Biochemist: An arginine on one of the target's helices meets the backbone of two different nanobody loops. The target is sigma-70 region 2 from Actinomycetes, and these are the sequences, numbered sequentially rather than by an antibody scheme.

Target: MGDLDEAASVFTGVRPRLFGIAYRMLGSASEADGLLQDVWLRWQATDRSVVDNPGAFLATTTTRLAIDELRSARARRETYVGPWLRSRSTPARTRSWVPSAGRRWNSRS

Starting nanobody: EVQLVESGGGLVQAGESLRLSCAASGSISDSDVVGWYRQPPGKQREGVAAIVGEDNTHYAESVKGRFAISKANAKNTVYLQMNSLRPEDTAVYYCKVIRRASAYWGQGTQVTVSS

Structure prediction before any mutation:
């Protein structure tokens, strides 16, 4: 529990930077919030004792997961067409369940 | 690369239960983040549940107390038990595995809950 509090404090401190990365890549605040939920979960799964620079680690993770998100969304949307056009992510309203300003996820363990 | 295949979706009445399965082509370990996401009709995909490590689970507020995520690493399978289903739970459900900094998605399985 104290370990998760420390992890949450670190994540919260860099969250504005991570959001900026995700938003620039995905083009949607709701998609960026959803991605940051995944980055937070990945941070929890990380052996943080061997991470020399948490900010850099989280920024890299965010960038790579955003790339994966763009590839996944394109694959799903592109299955409709014969001659296909390059698709881009078009925002639709999404409700993120990540605590936006909070220090903790609403978790039950 | 991990390929994921969801199953177990279908049409049910409100109040009933369904169990979704997600079979992975490769091993799943406790260092992976595994989750379920859903896309309701006409809306963006949203997170539903995730499990980190052996038993660290996370749920969207709308499903807490009704849904339970679990995994069987030896079977390379992730489950979502969905109880007390509501029409609002109607969506295509996707599983996702995050390994290191890569994410892998399934194709989705439709869940439709009629009143």
């Amino acid at each position: 529990m104290g370990d998760l509090d420390e992890a949450a404090s670190v994540f919260t401190g860099v969250r504005p930077r991570l959001f900026g990365i995700a938003y620039r890549m995905l083009g949607s605040a709701s998609e960026a919030d959803g991605l940051l939920q995944d980055v937070w979960l990945r941070w929890q799964a990380t052996d943080r004792s061997v991470v020399d620079n948490p900010g850099a680690f989280l920024a890299t993770t965010t960038t790579r997961l955003a790339i994966d998100e763009l590839r996944s969304a394109r694959a799903r949307r592109e299955t409709y067409v014969g001659p296909w056009l390059r698709s881009r992510s078009t925002p639709a309203r999404t409700r993120s369940w990540v605590p936006s300003a909070g220090r903790r996820w609403n978790s039950r363990s | 690369e991990v390929q994921l295949v969801e199953s177990g979706g279908g049409l049910v009445q409100a109040g009933e239960s369904l169990r979704l399965s997600c079979a992975a082509s490769g091993s799943i370990s406790d260092s992976d983040v595994v989750g379920w996401y859903r896309q309701p009709p006409g809306k963006q995909r949203e997170g539903v549940a995730a499990i980190v490590g052996e038993d660290n689970t996370h749920y969207a507020e709308s499903v807490k107390g009704r849904f339970a995520i679990s995994k069987a690493n030896a079977k390379n399978t992730v489950y979502l038990q969905m109880n007390s289903l509501r029409p609002e739970d109607t969506a295509v459900y996707y599983c996702k595995v995050i390994r290191r900094a890569s994410a892998y998605w399934g194709q989705g399985t439709q869940v439709t809950v009629s009143s």

Structural biologist: That arginine is R42, in a mostly helical site that includes the target's D38, L41, Q44, R64 and D68. All structures and binding effects here are computed, not measured. Each design is built on and compared with the best so far, the baseline.

Biochemist: What does S102D do? The binder's S102, in CDR3, only grazes the target's L65 and D68.

Structural biologist: Predicted affinity is essentially unchanged, so the baseline stays. The aspartate forms a salt bridge with target R64 but sits near the negative D68, and the two effects may cancel.

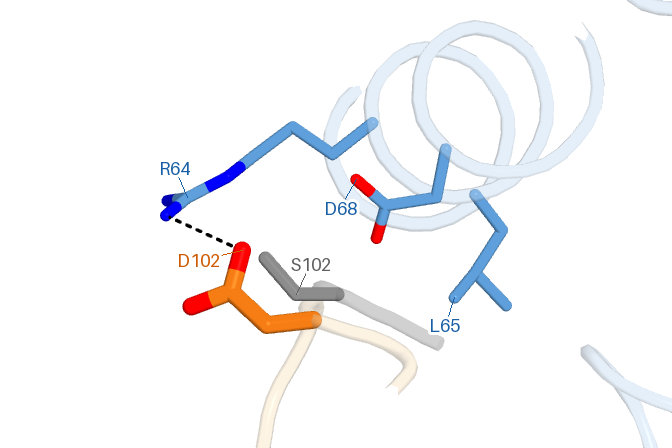
S102D near target R64, L65 and D68, with the old side chain gray, the new one orange and target residues blue. Throughout, dashed lines are the polar contacts of just the one model drawn; only those that persist from model to model count as bonds in the text.

Biochemist: And N56F? This CDR2 asparagine hydrogen-bonds to target Q44.

Structural biologist: It is predicted to bind far worse, with no reliable placement on the target. Phenylalanine cannot make that bond, and its ring may be too bulky here.

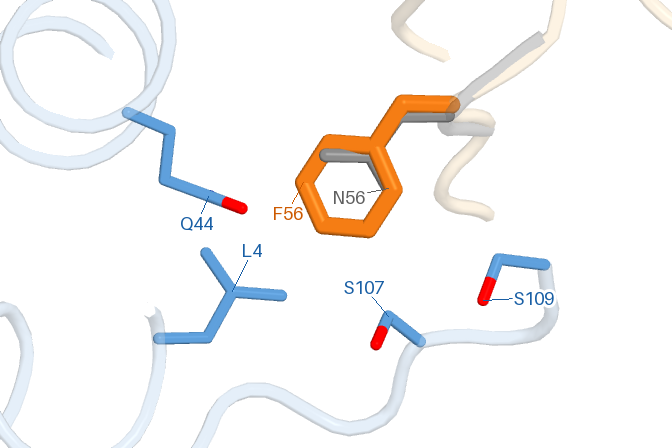
N56F laid onto the baseline pose, near target L4, Q44, S107 and S109.

Biochemist: Next come D55K and I98G. D55 in CDR2 brushes target S109, while I98 in CDR3 rests against target D38 and L65.

Structural biologist: Predicted affinity decreases sharply, and no convincing complex emerges. Glycine removes the packing side chain and loosens the loop, a plausible cause, but the charge reversal could contribute too.

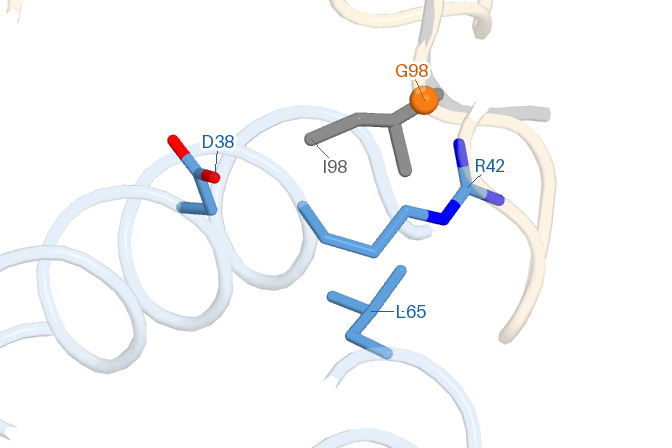
I98G overlaid on the baseline pose, with target D38, R42 and L65.

Biochemist: What about V33Y with K96Y? V33 in CDR1 lies against target L41 and R42, and K96 in CDR3 forms a salt bridge with target D38.

Structural biologist: This design is also predicted to bind much worse, and its pose is uncertain. The tyrosines may crowd the helix, and the charge pair is gone. Neither substitution can be blamed individually.

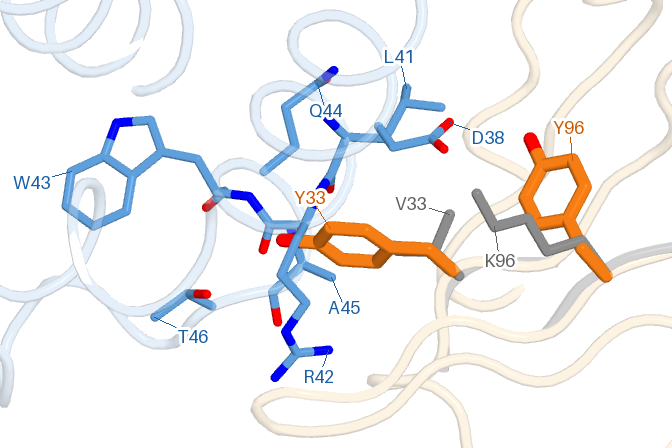
V33Y and K96Y laid onto the baseline pose, beside target D38 and L41 through T46.

Biochemist: R100E reverses a charge in CDR3, where the binder's arginine makes a backbone hydrogen bond to target R42.

Structural biologist: Predicted affinity increases, and this becomes the baseline. The backbone bond persists while the pose shifts. Removing a positive charge near R42 may be part of the reason, but no new salt bridge appears, and the contacts don't settle it.

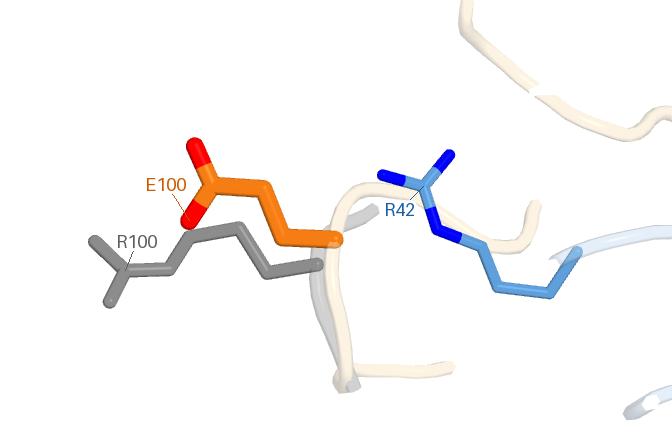
R100E beside target R42.

Biochemist: How about D55Q with E100G? The binder's D55 now skims target R108, and E100 has that backbone bond.

Structural biologist: The pair is predicted to bind worse, so E100 stays. Q55 has no steady contact, and G100 keeps the bond to R42 in a shifted pose. Extra flexibility or the loss of negative charge could be responsible.

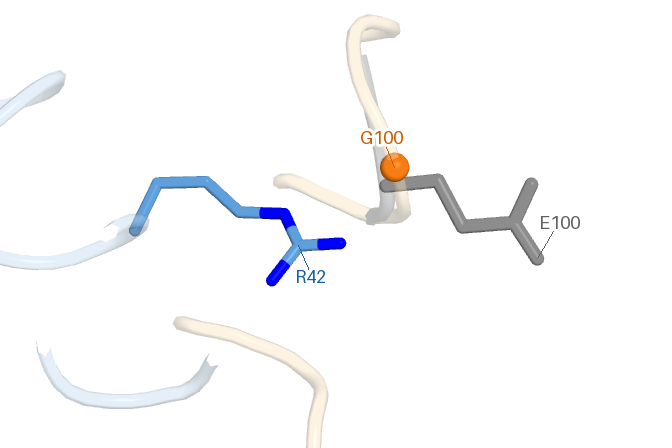
E100G beside target R42.

Biochemist: Then A101T, where the CDR3 alanine sits against target R64?

Structural biologist: Predicted affinity holds about level, and the substitution is not kept. Threonine touches the target's T61 and R64 and hydrogen-bonds to R64, but added contacts need not add predicted strength.

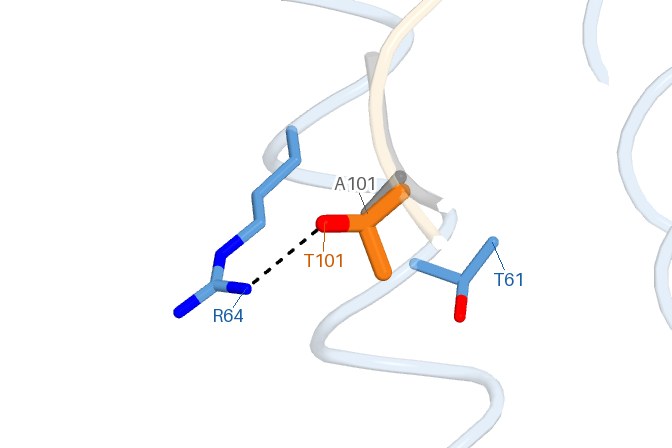
A101T with target T61 and R64.

Biochemist: Suppose A101T comes with A103S. A103, also in CDR3, lies against target D68 and hydrogen-bonds to it through the backbone.

Structural biologist: That design is predicted to bind better, and both substitutions enter the baseline. S103 keeps the backbone bond and adds a side-chain bond to D68, while T101 rests on R64. The pose shifts, bringing binder A50 against target L41, and I98 takes over from E100 in bonding to R42. Since A101T alone is neutral, the serine probably matters, with or without the threonine's help: its hydroxyl suits a carboxylate.

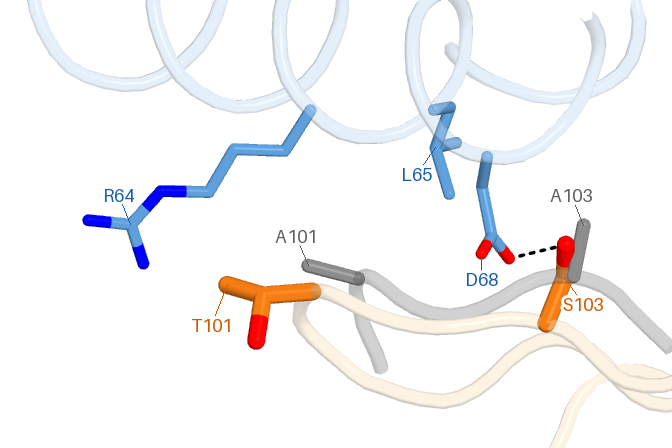
A101T and A103S with target R64, L65 and D68.

Biochemist: What happens with V52N? The CDR2 valine nestles against target L41, Q44 and A45.

Structural biologist: There is a large decrease in predicted affinity, and no dependable pose. Asparagine is similar in size but polar, so this patch probably wants a hydrophobic partner.

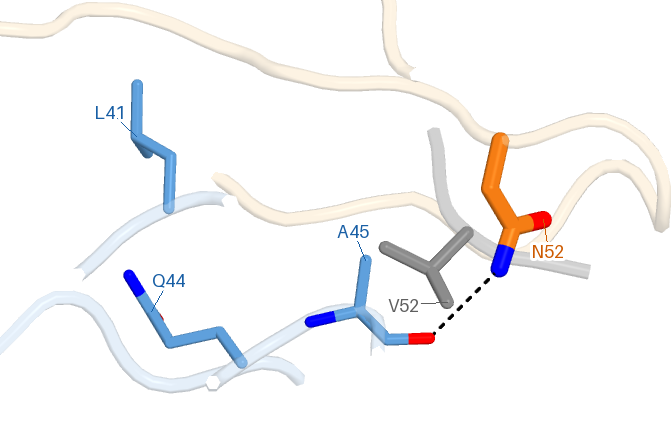
V52N with target L41, Q44 and A45.

Biochemist: And S31N with E100A? S31 in CDR1 bonds to target R42 through its backbone, and E100 now only brushes target R42, F57 and T61.

Structural biologist: It is predicted to bind about as well, leaving the baseline in place. N31 keeps the backbone bond, which needs no particular side chain, and A100 stays marginal. The negative charge at 100 seems dispensable here, unless the substitutions offset each other.

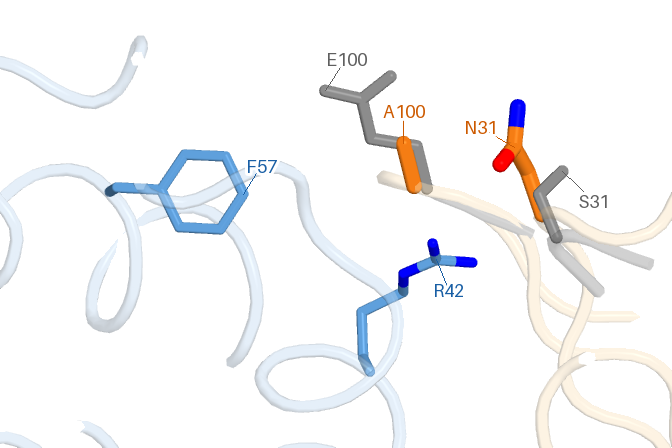
S31N and E100A with target R42 and F57.

Biochemist: Now H58W with R99W. H58 in CDR2 leans on target L41 and hydrogen-bonds to target Q44, while R99 in CDR3 hardly reaches target R42.

Structural biologist: Predicted affinity decreases steeply, with no trustworthy pose. Tryptophan may not fit where histidine does, although R99W could share the blame.

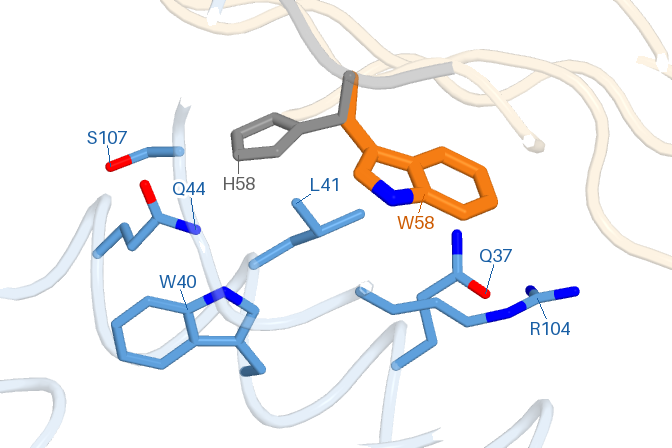
H58W overlaid on the baseline pose, near target Q37, W40, L41 and Q44.

Biochemist: What of H58V with A50M? Like H58, the CDR2 alanine contacts target L41.

Structural biologist: Again the design is predicted to bind far worse and finds no clear placement. Valine gives up histidine's ring and polarity, and methionine may overfill the alanine's space. Both designs that replace H58 suffer, but neither isolates it.

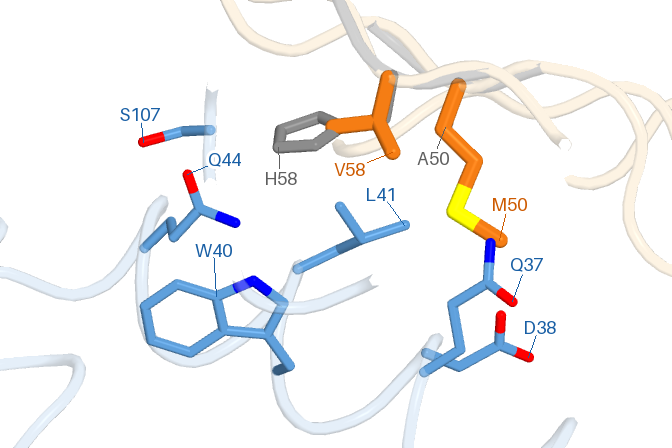
A50M and H58V laid onto the baseline pose, near target Q37, D38, W40, L41 and Q44.

Biochemist: And E100M alone, given the glutamate's light contact with target R42, F57 and T61?

Structural biologist: Predicted affinity decreases, even though methionine settles against F57. The contacts don't explain why. Alanine seems tolerated here, so lost charge alone is an unlikely answer.

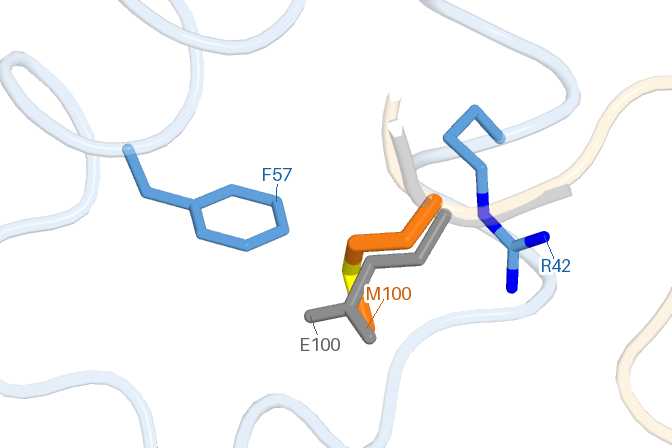
E100M with target R42 and F57.

Biochemist: Consider N56F with I98V. The binder's N56 bonds to target Q44, and I98 touches target D38, R42 and L65, with a backbone bond to R42.

Structural biologist: This is predicted to bind much worse, without a credible pose. N56F does the same by itself in the starting design, so this says little about the valine.

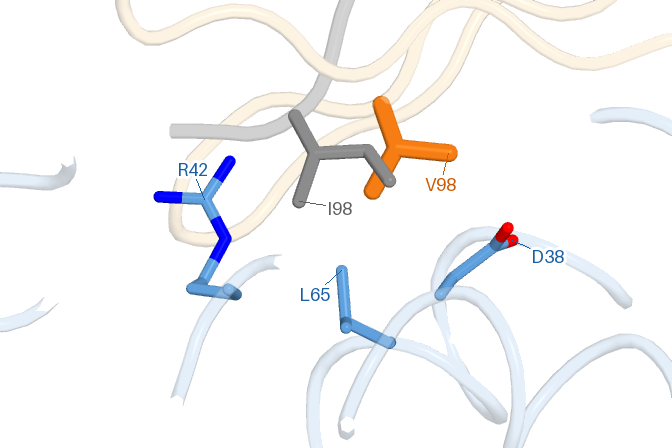
I98V with target D38, R42 and L65.

Biochemist: How do T101V and S102P fare? In CDR3, T101 rests on target R64, and S102 grazes target L65 and D68.

Structural biologist: They are predicted to bind worse. V101 still meets R64 and P102 just reaches D68, but binder I98 stops packing against R42. Proline may distort the loop, though the valine cannot be excluded.

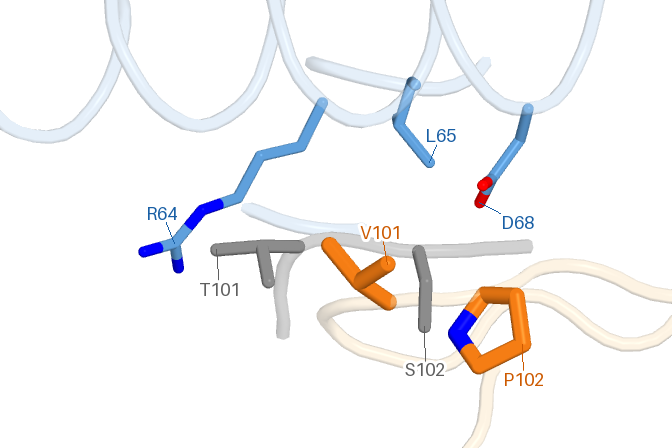
T101V and S102P with target R64, L65 and D68.

Biochemist: What about V52I, at the CDR2 valine touching target L41, Q44 and A45?

Structural biologist: Predicted affinity increases, giving a new baseline. Isoleucine lies against Q44 and A45 but no longer L41, and binder N56 loses its bond to Q44. The contacts alone don't explain the gain, but a slightly larger hydrophobic side chain may fill the space better, consistent with the asparagine result.

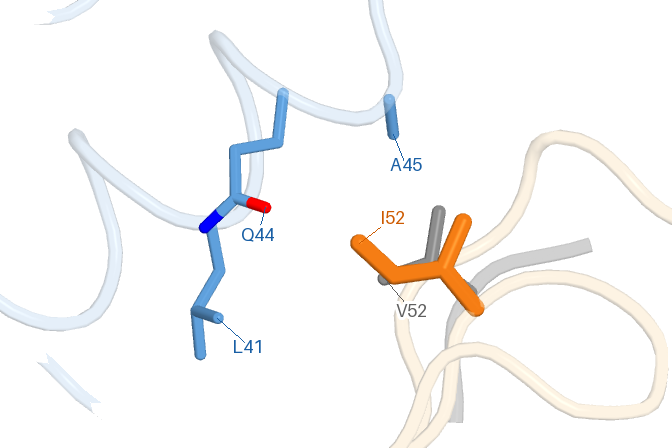
V52I with target L41, Q44 and A45.

Biochemist: And I98V by itself, at the isoleucine that meets target D38, R42 and L65?

Structural biologist: It is predicted to bind far worse, so isoleucine stays. Valine keeps the same partners and backbone bond, yet the pose shifts. Binder V33 gains contact with target R42 and H58 with target W97, but in the framework Y37 stops packing against target D38 and R45 loses its salt bridge to target E69. Isoleucine's extra carbon may set how the whole nanobody sits, which also fits the glycine design.

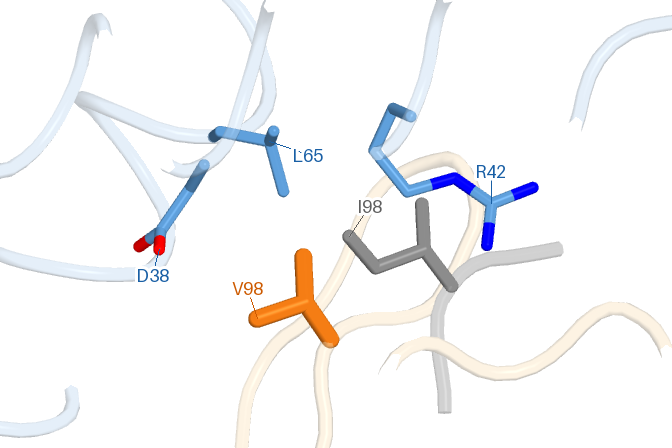
I98V beside target D38, R42 and L65.

Biochemist: Which design comes out best overall?

Structural biologist: The one carrying V52I, R100E, A101T and A103S. It is predicted to bind far better than the start, with moderate confidence in the modelled interface.

Final nanobody: EVQLVESGGGLVQAGESLRLSCAASGSISDSDVVGWYRQPPGKQREGVAAIIGEDNTHYAESVKGRFAISKANAKNTVYLQMNSLRPEDTAVYYCKVIRETSSYWGQGTQVTVSS

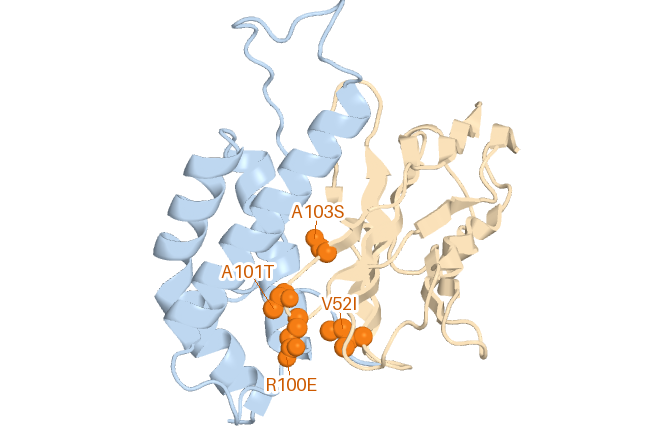
The final complex, with the target pale blue, the binder pale orange and side chains that differ from the start as orange spheres.

Biochemist: So what does this target want from a binder?

Structural biologist: The predictions favor isoleucine at binder position 98, against target D38, R42 and L65, and isoleucine at 52, against target Q44 and A45. They favor a small hydroxyl side chain at 103 for target D68, modelled alongside threonine at 101. Glutamate is preferred over arginine or methionine at 100, although alanine seems acceptable.

The binder's V33, A50 and H58 cover target L41, and its K96 and Y37 bond to target D38. These look worth keeping, though none is changed in isolation. The backbones of binder residues 31 and 98 hold target R42, and framework R45 pairs with target E69.

The predictions argue against a shorter side chain at 98, a polar one at 52 and phenylalanine at 56, and more tentatively against extra bulk around target L41 or proline at 102. An added contact is not enough in itself, as the salt bridge to target R64 and the methionine against target F57 both suggest.